# A helical minibinder against an Smr domain-containing protein

The target, an Smr domain-containing protein from the Terrabacteria group: MHKVKKQSYQKKIWSDPFINILPSIDLHGYSRDLIYTPVNDFINDNLKLGKKKIVVVHGIGEGILKEELRLLFKNDKRVKTMYTPASNIGCTIIELF

The 90-residue starting binder: SEEEEEEAIRMLKRQYDTLLELRDSGDLNEDKLANIRKVMRQMKSGYEEELKEVEDEKIRKLLEEILKLIDKILKEVDKIEREVRERKSQ

This is the structural model for those sequences.
Amino acid sequence: MHKVKKQSYQKKIWSDPFINILPSIDLHGYSRDLIYTPVNDFINDNLKLGKKKIVVVHGIGEGILKEELRLLFKNDKRVKTMYTPASNIGCTIIELF
Amino acid sequence: SEEEEEEAIRMLKRQYDTLLELRDSGDLNEDKLANIRKVMRQMKSGYEEELKEVEDEKIRKLLEEILKLIDKILKEVDKIEREVRERKSQ
Repeated sequence: MHKVKKQSYQKKIWSDPFINILPSIDLHGYSRDLIYTPVNDFINDNLKLGKKKIVVVHGIGEGILKEELRLLFKNDKRVKTMYTPASNIGCTIIELF
Repeated sequence: SEEEEEEAIRMLKRQYDTLLELRDSGDLNEDKLANIRKVMRQMKSGYEEELKEVEDEKIRKLLEEILKLIDKILKEVDKIEREVRERKSQ
């Protein structure tokens, strides 16, 4: 008779209830060399509206769009931080100044 | 693992900041607040179950911090919901 093994933790599926409330842009269907202008415009539009956080949806796949997004904007003067929440690895949240 | 709990803490702090920003921008209504509360309560229940099973004291302290952060978010949600309801009743 085996003692029931206690799994220390099962990873919980985190849900982020804020993502669908935040302004978002979906990059599905974009090639990596075409994402700068729409994201740049999206940042500017949301700064005009006083928004401090935006969501960029890039998908999970190979991470090509995620990495290009990061390369283009990680040192942008308008960008305070960029992170991908554990609850939704298909998006990147950009915090604006 | 300890890293998983530390990431949850970072996530929850960011979510609290986001809640306050959405409050200040006027982007919250009763339906959105109800959904936030539902998700936070589900998360709270999950971490409460983990707390019952944990033996590592470092992880226990991290789980207690997680639960405190979830409660902080839930309290702010309740406060915002009252403010939203007061505006609708005027």

Two binder helices lay across a largely loop-built site. The target's Trp14, Pro17, Phe18, Ile21 and Leu22 offered nonpolar surface, while its Lys51, Lys52 and Lys53 formed a basic stretch near Glu95. All structures and outcomes here were computed, and none was measured experimentally.

## 1. Arg14 to Ser, Asp27 to Glu

One would expect this variant to bind far more weakly than the starting design, the first incumbent. Binder Arg14 had lain against target Tyr83 and made a backbone hydrogen bond with Lys53, while Asp27 had paired with target Lys51. The variant could not be placed reliably, leaving the cause open.

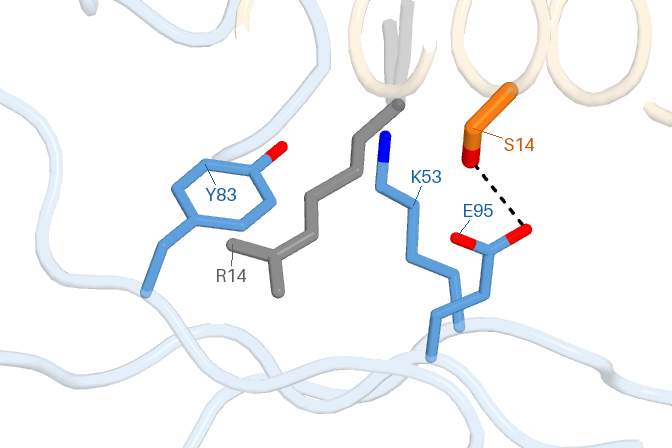
Arg14 to Ser near target Lys53, Tyr83 and Glu95, with the old side chain gray, the new one orange and target residues blue. Only one of the repeated predictions is pictured each time, with dashes for its possible hydrogen bonds; the text counts only contacts that most of the models share.

## 2. Glu7 to Asp, Asp17 to Ala

These replacements were predicted to be detrimental to binding. Glu7 had rested on target Trp14, and Asp17 had grazed target Lys53. Shortening one acid and removing the other left no dependable binding geometry to interpret.

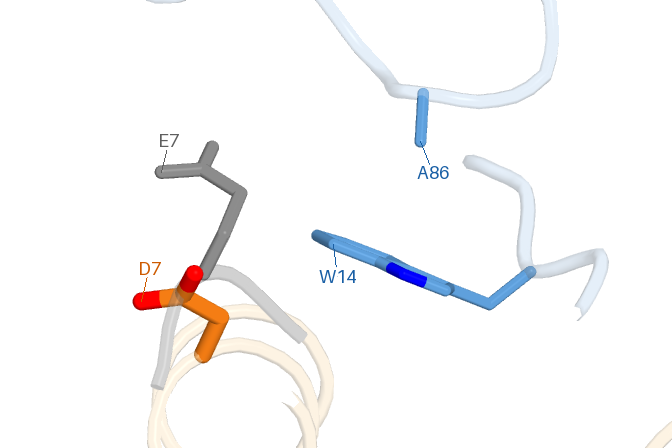
Glu7 to Asp near target Trp14 and Ala86.

## 3. Glu21 to Asp, Glu49 to Gln

With these replacements, the modelled complex became more stable, and both were carried forward. Like the glutamate, Asp21 touched target Lys52 and sat near the like-charged Glu95, but it added a salt bridge to Lys53. Position 49, on the second helix, made no steady contact either way, so the better-placed carboxylate was the likelier contributor.

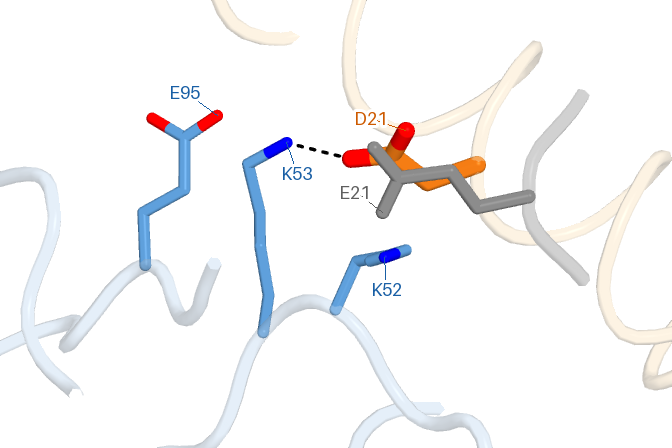
Glu21 to Asp beside target Lys52, Lys53 and Glu95.

## 4. Asp21 to Trp, Met40 to Ile

One would expect much weaker binding than with the incumbent. Trp21 spread over target Leu22, Lys51 and Lys52 but gave up the Lys53 salt bridge, and Ile40 scarcely reached target Pro17, which methionine had covered. Added bulk apparently could not offset those losses.

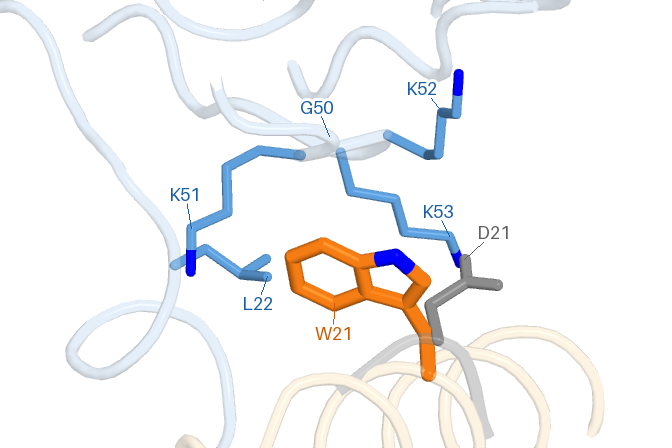
Asp21 to Trp among target Leu22 and Gly50 through Lys53.

## 5. Asp17 to Asn, Gly46 to Ser

This pair was likely neutral for predicted binding and was not kept. In the incumbent, Asp17 bridged to target Lys53 but sat close to Glu95. Asparagine substituted a hydrogen bond to Lys53, perhaps balancing lost attraction against relieved repulsion. Ser46 made fuller contact with target Trp14, without net benefit.

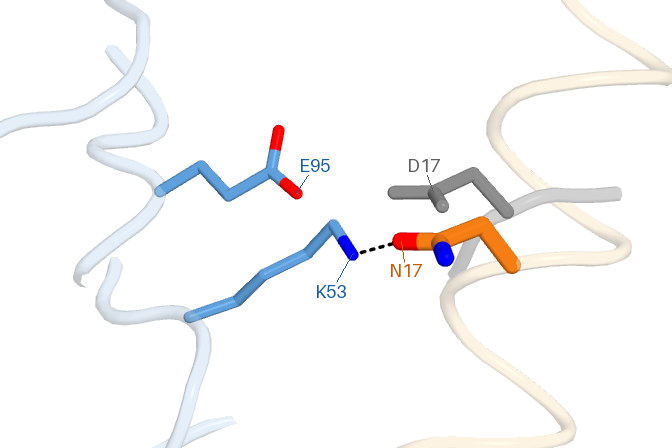
Asp17 to Asn near target Lys53 and Glu95.

## 6. Gln15 to Phe, Leu22 to Val

With this pair, the complex was predicted to be far less stable. On the binder's first helix, Gln15 had touched target Phe18, and Leu22 had met target Ile21 and Leu22. Valine may have been too short, but no convincing arrangement emerged to separate the two replacements.

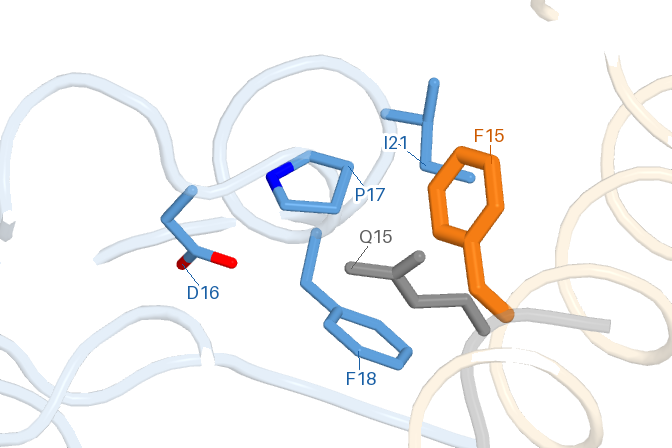
Gln15 to Phe near target Asp16, Pro17, Phe18 and Ile21.

## 7. Gln15 to Trp, Lys32 to His

One would expect this variant to bind more tightly, and it became the incumbent. Where glutamine had touched only target Phe18, Trp15 lay along Ser15, Asp16, Pro17 and Phe18. His32 preserved lysine's contact with target Ile21, although binder Met40 left Pro17. The broad indole was the plausible source of the gain, but it was not tested alone.

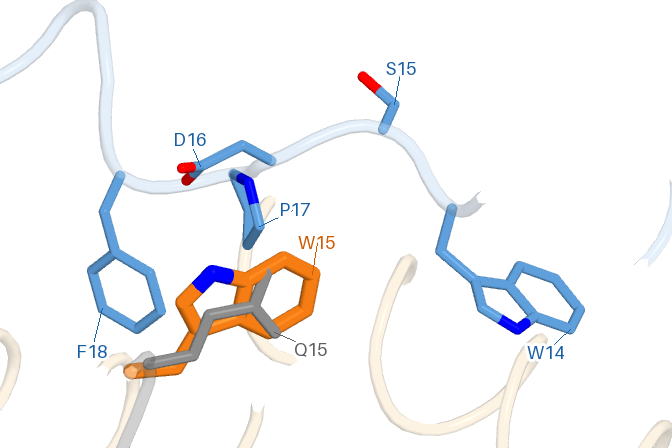
Gln15 to Trp along target Trp14 through Phe18.

## 8. Trp15 to Leu, Asp17 to Glu

These replacements were predicted to be strongly detrimental. Leu15 retained target Pro17 and Phe18 but no longer covered Ser15 and Asp16. Glu17 found no steady partner, and binder Asp21 also lost its bridge to target Lys53. Both loop coverage and charge pairing had deteriorated.

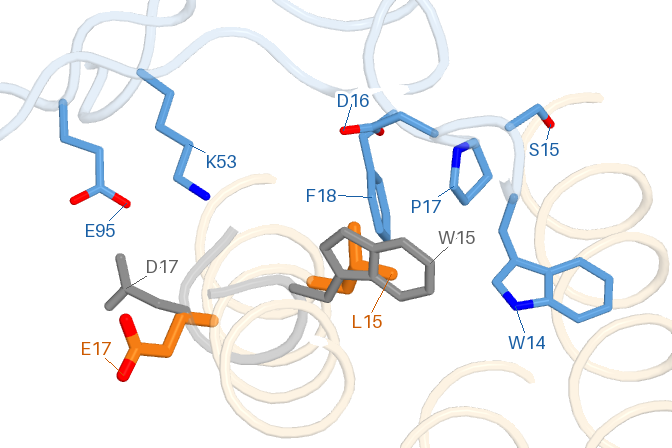
Trp15 to Leu and Asp17 to Glu near target Trp14 through Phe18, Lys53 and Glu95.

## 9. Arg14 to Ser, Asp21 to Glu

With these replacements, the computed complex was less stable. Ser14 traded arginine's contact with target Tyr83 for hydrogen bonds to Lys53 and Glu95. Glu21 still touched target Lys52, but neither it nor Asp17 paired with Lys53. As in step 3, the shorter acid seemed better suited to position 21.

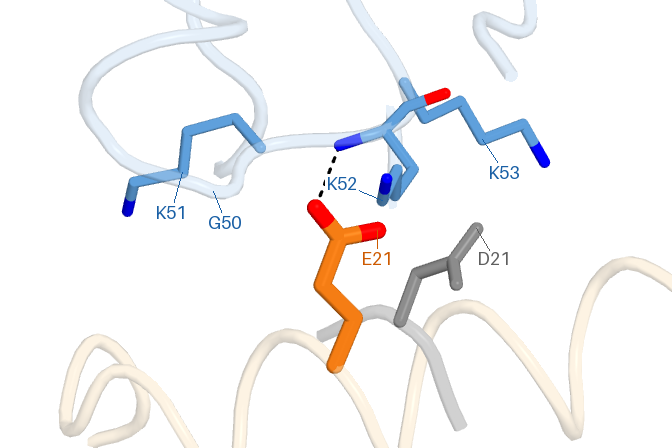
Asp21 to Glu beside target Gly50 through Lys53.

## 10. Asp17 to Glu, Leu22 to Asn

One would expect this variant to bind far more weakly than the incumbent. Glu17 remained near target Glu95 without a compensating bridge to Lys53, and Asp21 lost its bridge too. Asn22 kept target Ile21 but lost target Leu22, placing a polar amide on a surface that probably preferred hydrocarbon.

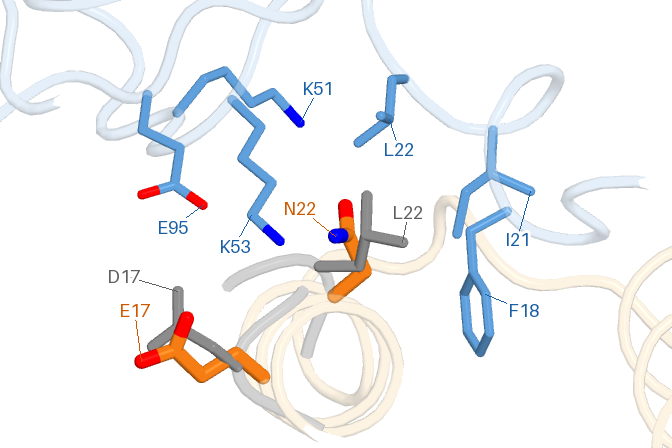
Leu22 to Asn and Asp17 to Glu near target Phe18, Ile21, Leu22, Lys51, Lys53 and Glu95.

## 11. Leu22 to Phe, Asp27 to Val

This pair was likely very detrimental to predicted binding. Phe22 added target Phe18 to the leucine's contacts, but Val27, in the binder's loop, could not sustain the salt bridge to target Lys51. Binder Asp17 also lost its pairing with Lys53. Extra nonpolar contact apparently did not repay the lost electrostatics.

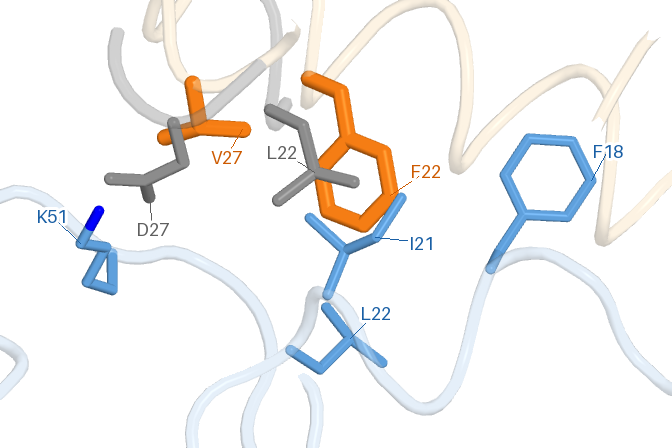
Leu22 to Phe and Asp27 to Val near target Phe18, Ile21, Leu22 and Lys51.

## 12. Ser25 to Ile, Ile36 to Pro

With this pair, the modelled complex lost stability. Ile25 sat more fully against target Gly50 and Lys51 than serine had, and Pro36 retained target Pro17 and Phe18. However, Asp21 lost target Lys53, and binder Tyr47 no longer lay against target Trp14. Proline, lacking a backbone NH, may have strained the second helix.

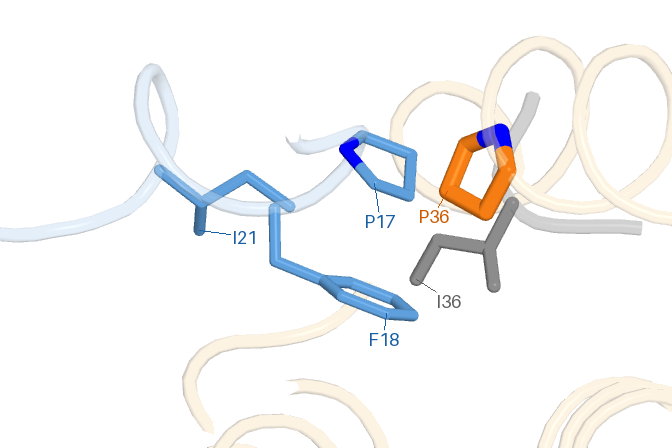
Ile36 to Pro facing target Pro17, Phe18 and Ile21.

## 13. Ser25 to Gln, Gly46 to Thr

One would expect tighter binding from this variant, which became the incumbent. Gln25 reached farther than serine, hydrogen bonding to the backbone of target Gly50 and resting on Lys51. Thr46 met target Lys12 and Trp14, where glycine had made no steady contact. Binder Trp15 also gained a hydrogen bond to target Asp16. Either replacement, or both, could have accounted for the gain.

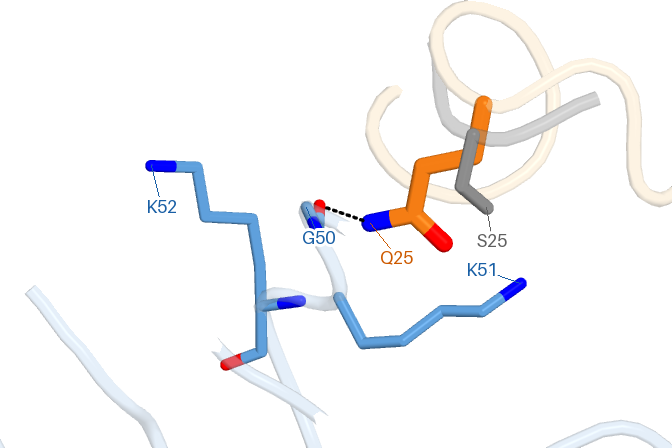
Ser25 to Gln beside target Gly50, Lys51 and Lys52.

## 14. Trp15 to Val, His32 to Lys

These replacements were predicted to harm binding severely. Trp15 had covered target Ser15 through Phe18, and His32 had touched target Ile21; the variant had no trustworthy placement. Since earlier incumbents had tolerated Lys32, suspicion fell mainly on the small, branched valine.

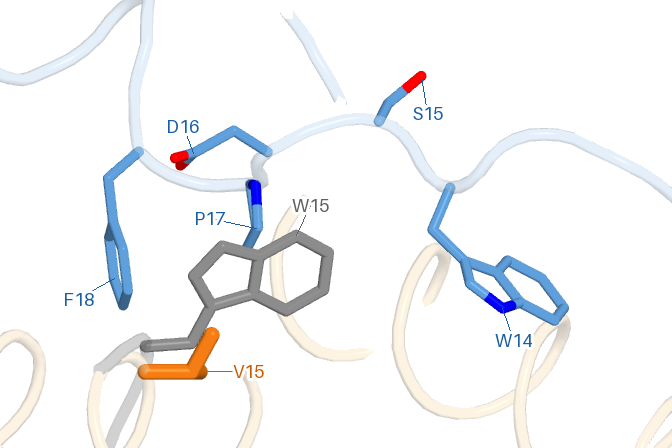
Trp15 to Val near target Trp14 through Phe18.

## 15. Met11 to Val, Gln25 to Met

With this pair, the complex was predicted to be about as stable as before, so the incumbent stayed. Val11 lost methionine's contact with target Trp14. Met25 lay against target Gly50 and Lys51 without glutamine's hydrogen bond, suggesting that this bond was dispensable when another long side chain filled the space.

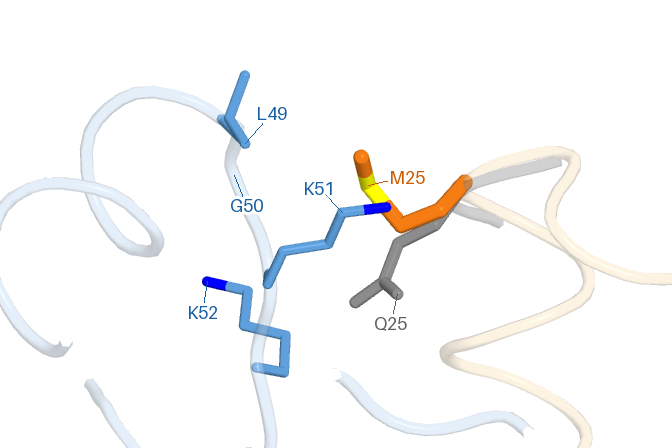
Gln25 to Met beside target Leu49 through Lys52.

## 16. Leu22 to Gln, Glu50 to Pro

One would expect this variant to bind more weakly. Gln22 kept target Ile21 but lost Phe18. Pro50 removed a salt bridge to target Lys12, and binder Tyr47 lost that lysine too. Reduced nonpolar contact, the missing charge and a helical proline could each have contributed.

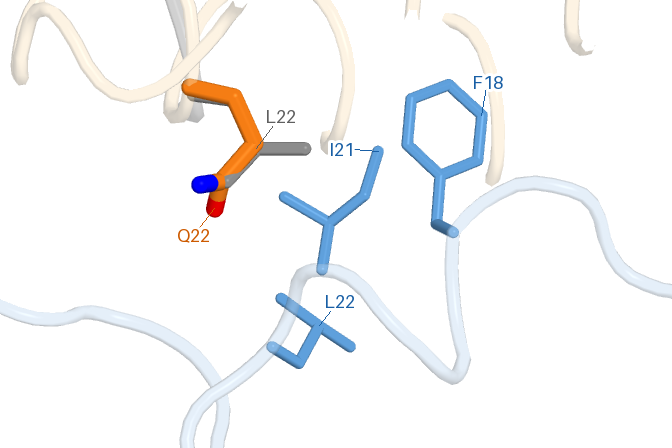
Leu22 to Gln facing target Phe18, Ile21 and Leu22.

## What this target wants from a binder

The best design came from step 13 and carried Trp15, Asp21, Gln25, His32, Thr46 and Gln49. It was predicted to bind far better than the start, with a confidently modelled interface.

Its sequence: SEEEEEEAIRMLKRWYDTLLDLRDQGDLNEDHLANIRKVMRQMKSTYEQELKEVEDEKIRKLLEEILKLIDKILKEVDKIEREVRERKSQ

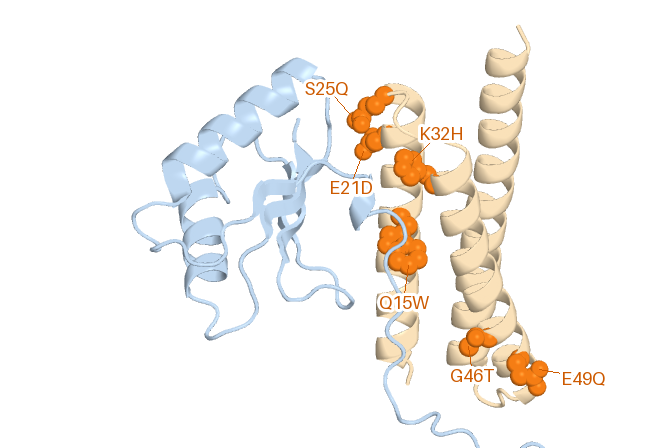
The final complex, with the target pale blue, the binder pale orange and side chains differing from the start as orange spheres.

The predictions favored broad coverage of the target's nonpolar patch. Binder Trp15 spanned target Ser15 through Phe18, with Leu19, Leu22, Ile36 and Val39 completing the cover over Pro17, Phe18 and Ile21. Binder Met43, Thr46 and Tyr47 gathered around target Trp14, and Arg14 rested on target Tyr83.

Around that core, they favored acids matched to the target's lysines: Asp21 for Lys53, Asp27 for Lys51, and Glu50 for Lys12. Position 17 accepted aspartate or asparagine, and position 25 glutamine or methionine.

Changes to avoid, on these predictions, included smaller side chains at 15, glutamate at 17 or 21, tryptophan at 21, helical prolines, and replacing Arg14, Leu22 or Asp27. Because every step combined two replacements, these individual preferences remained inferences.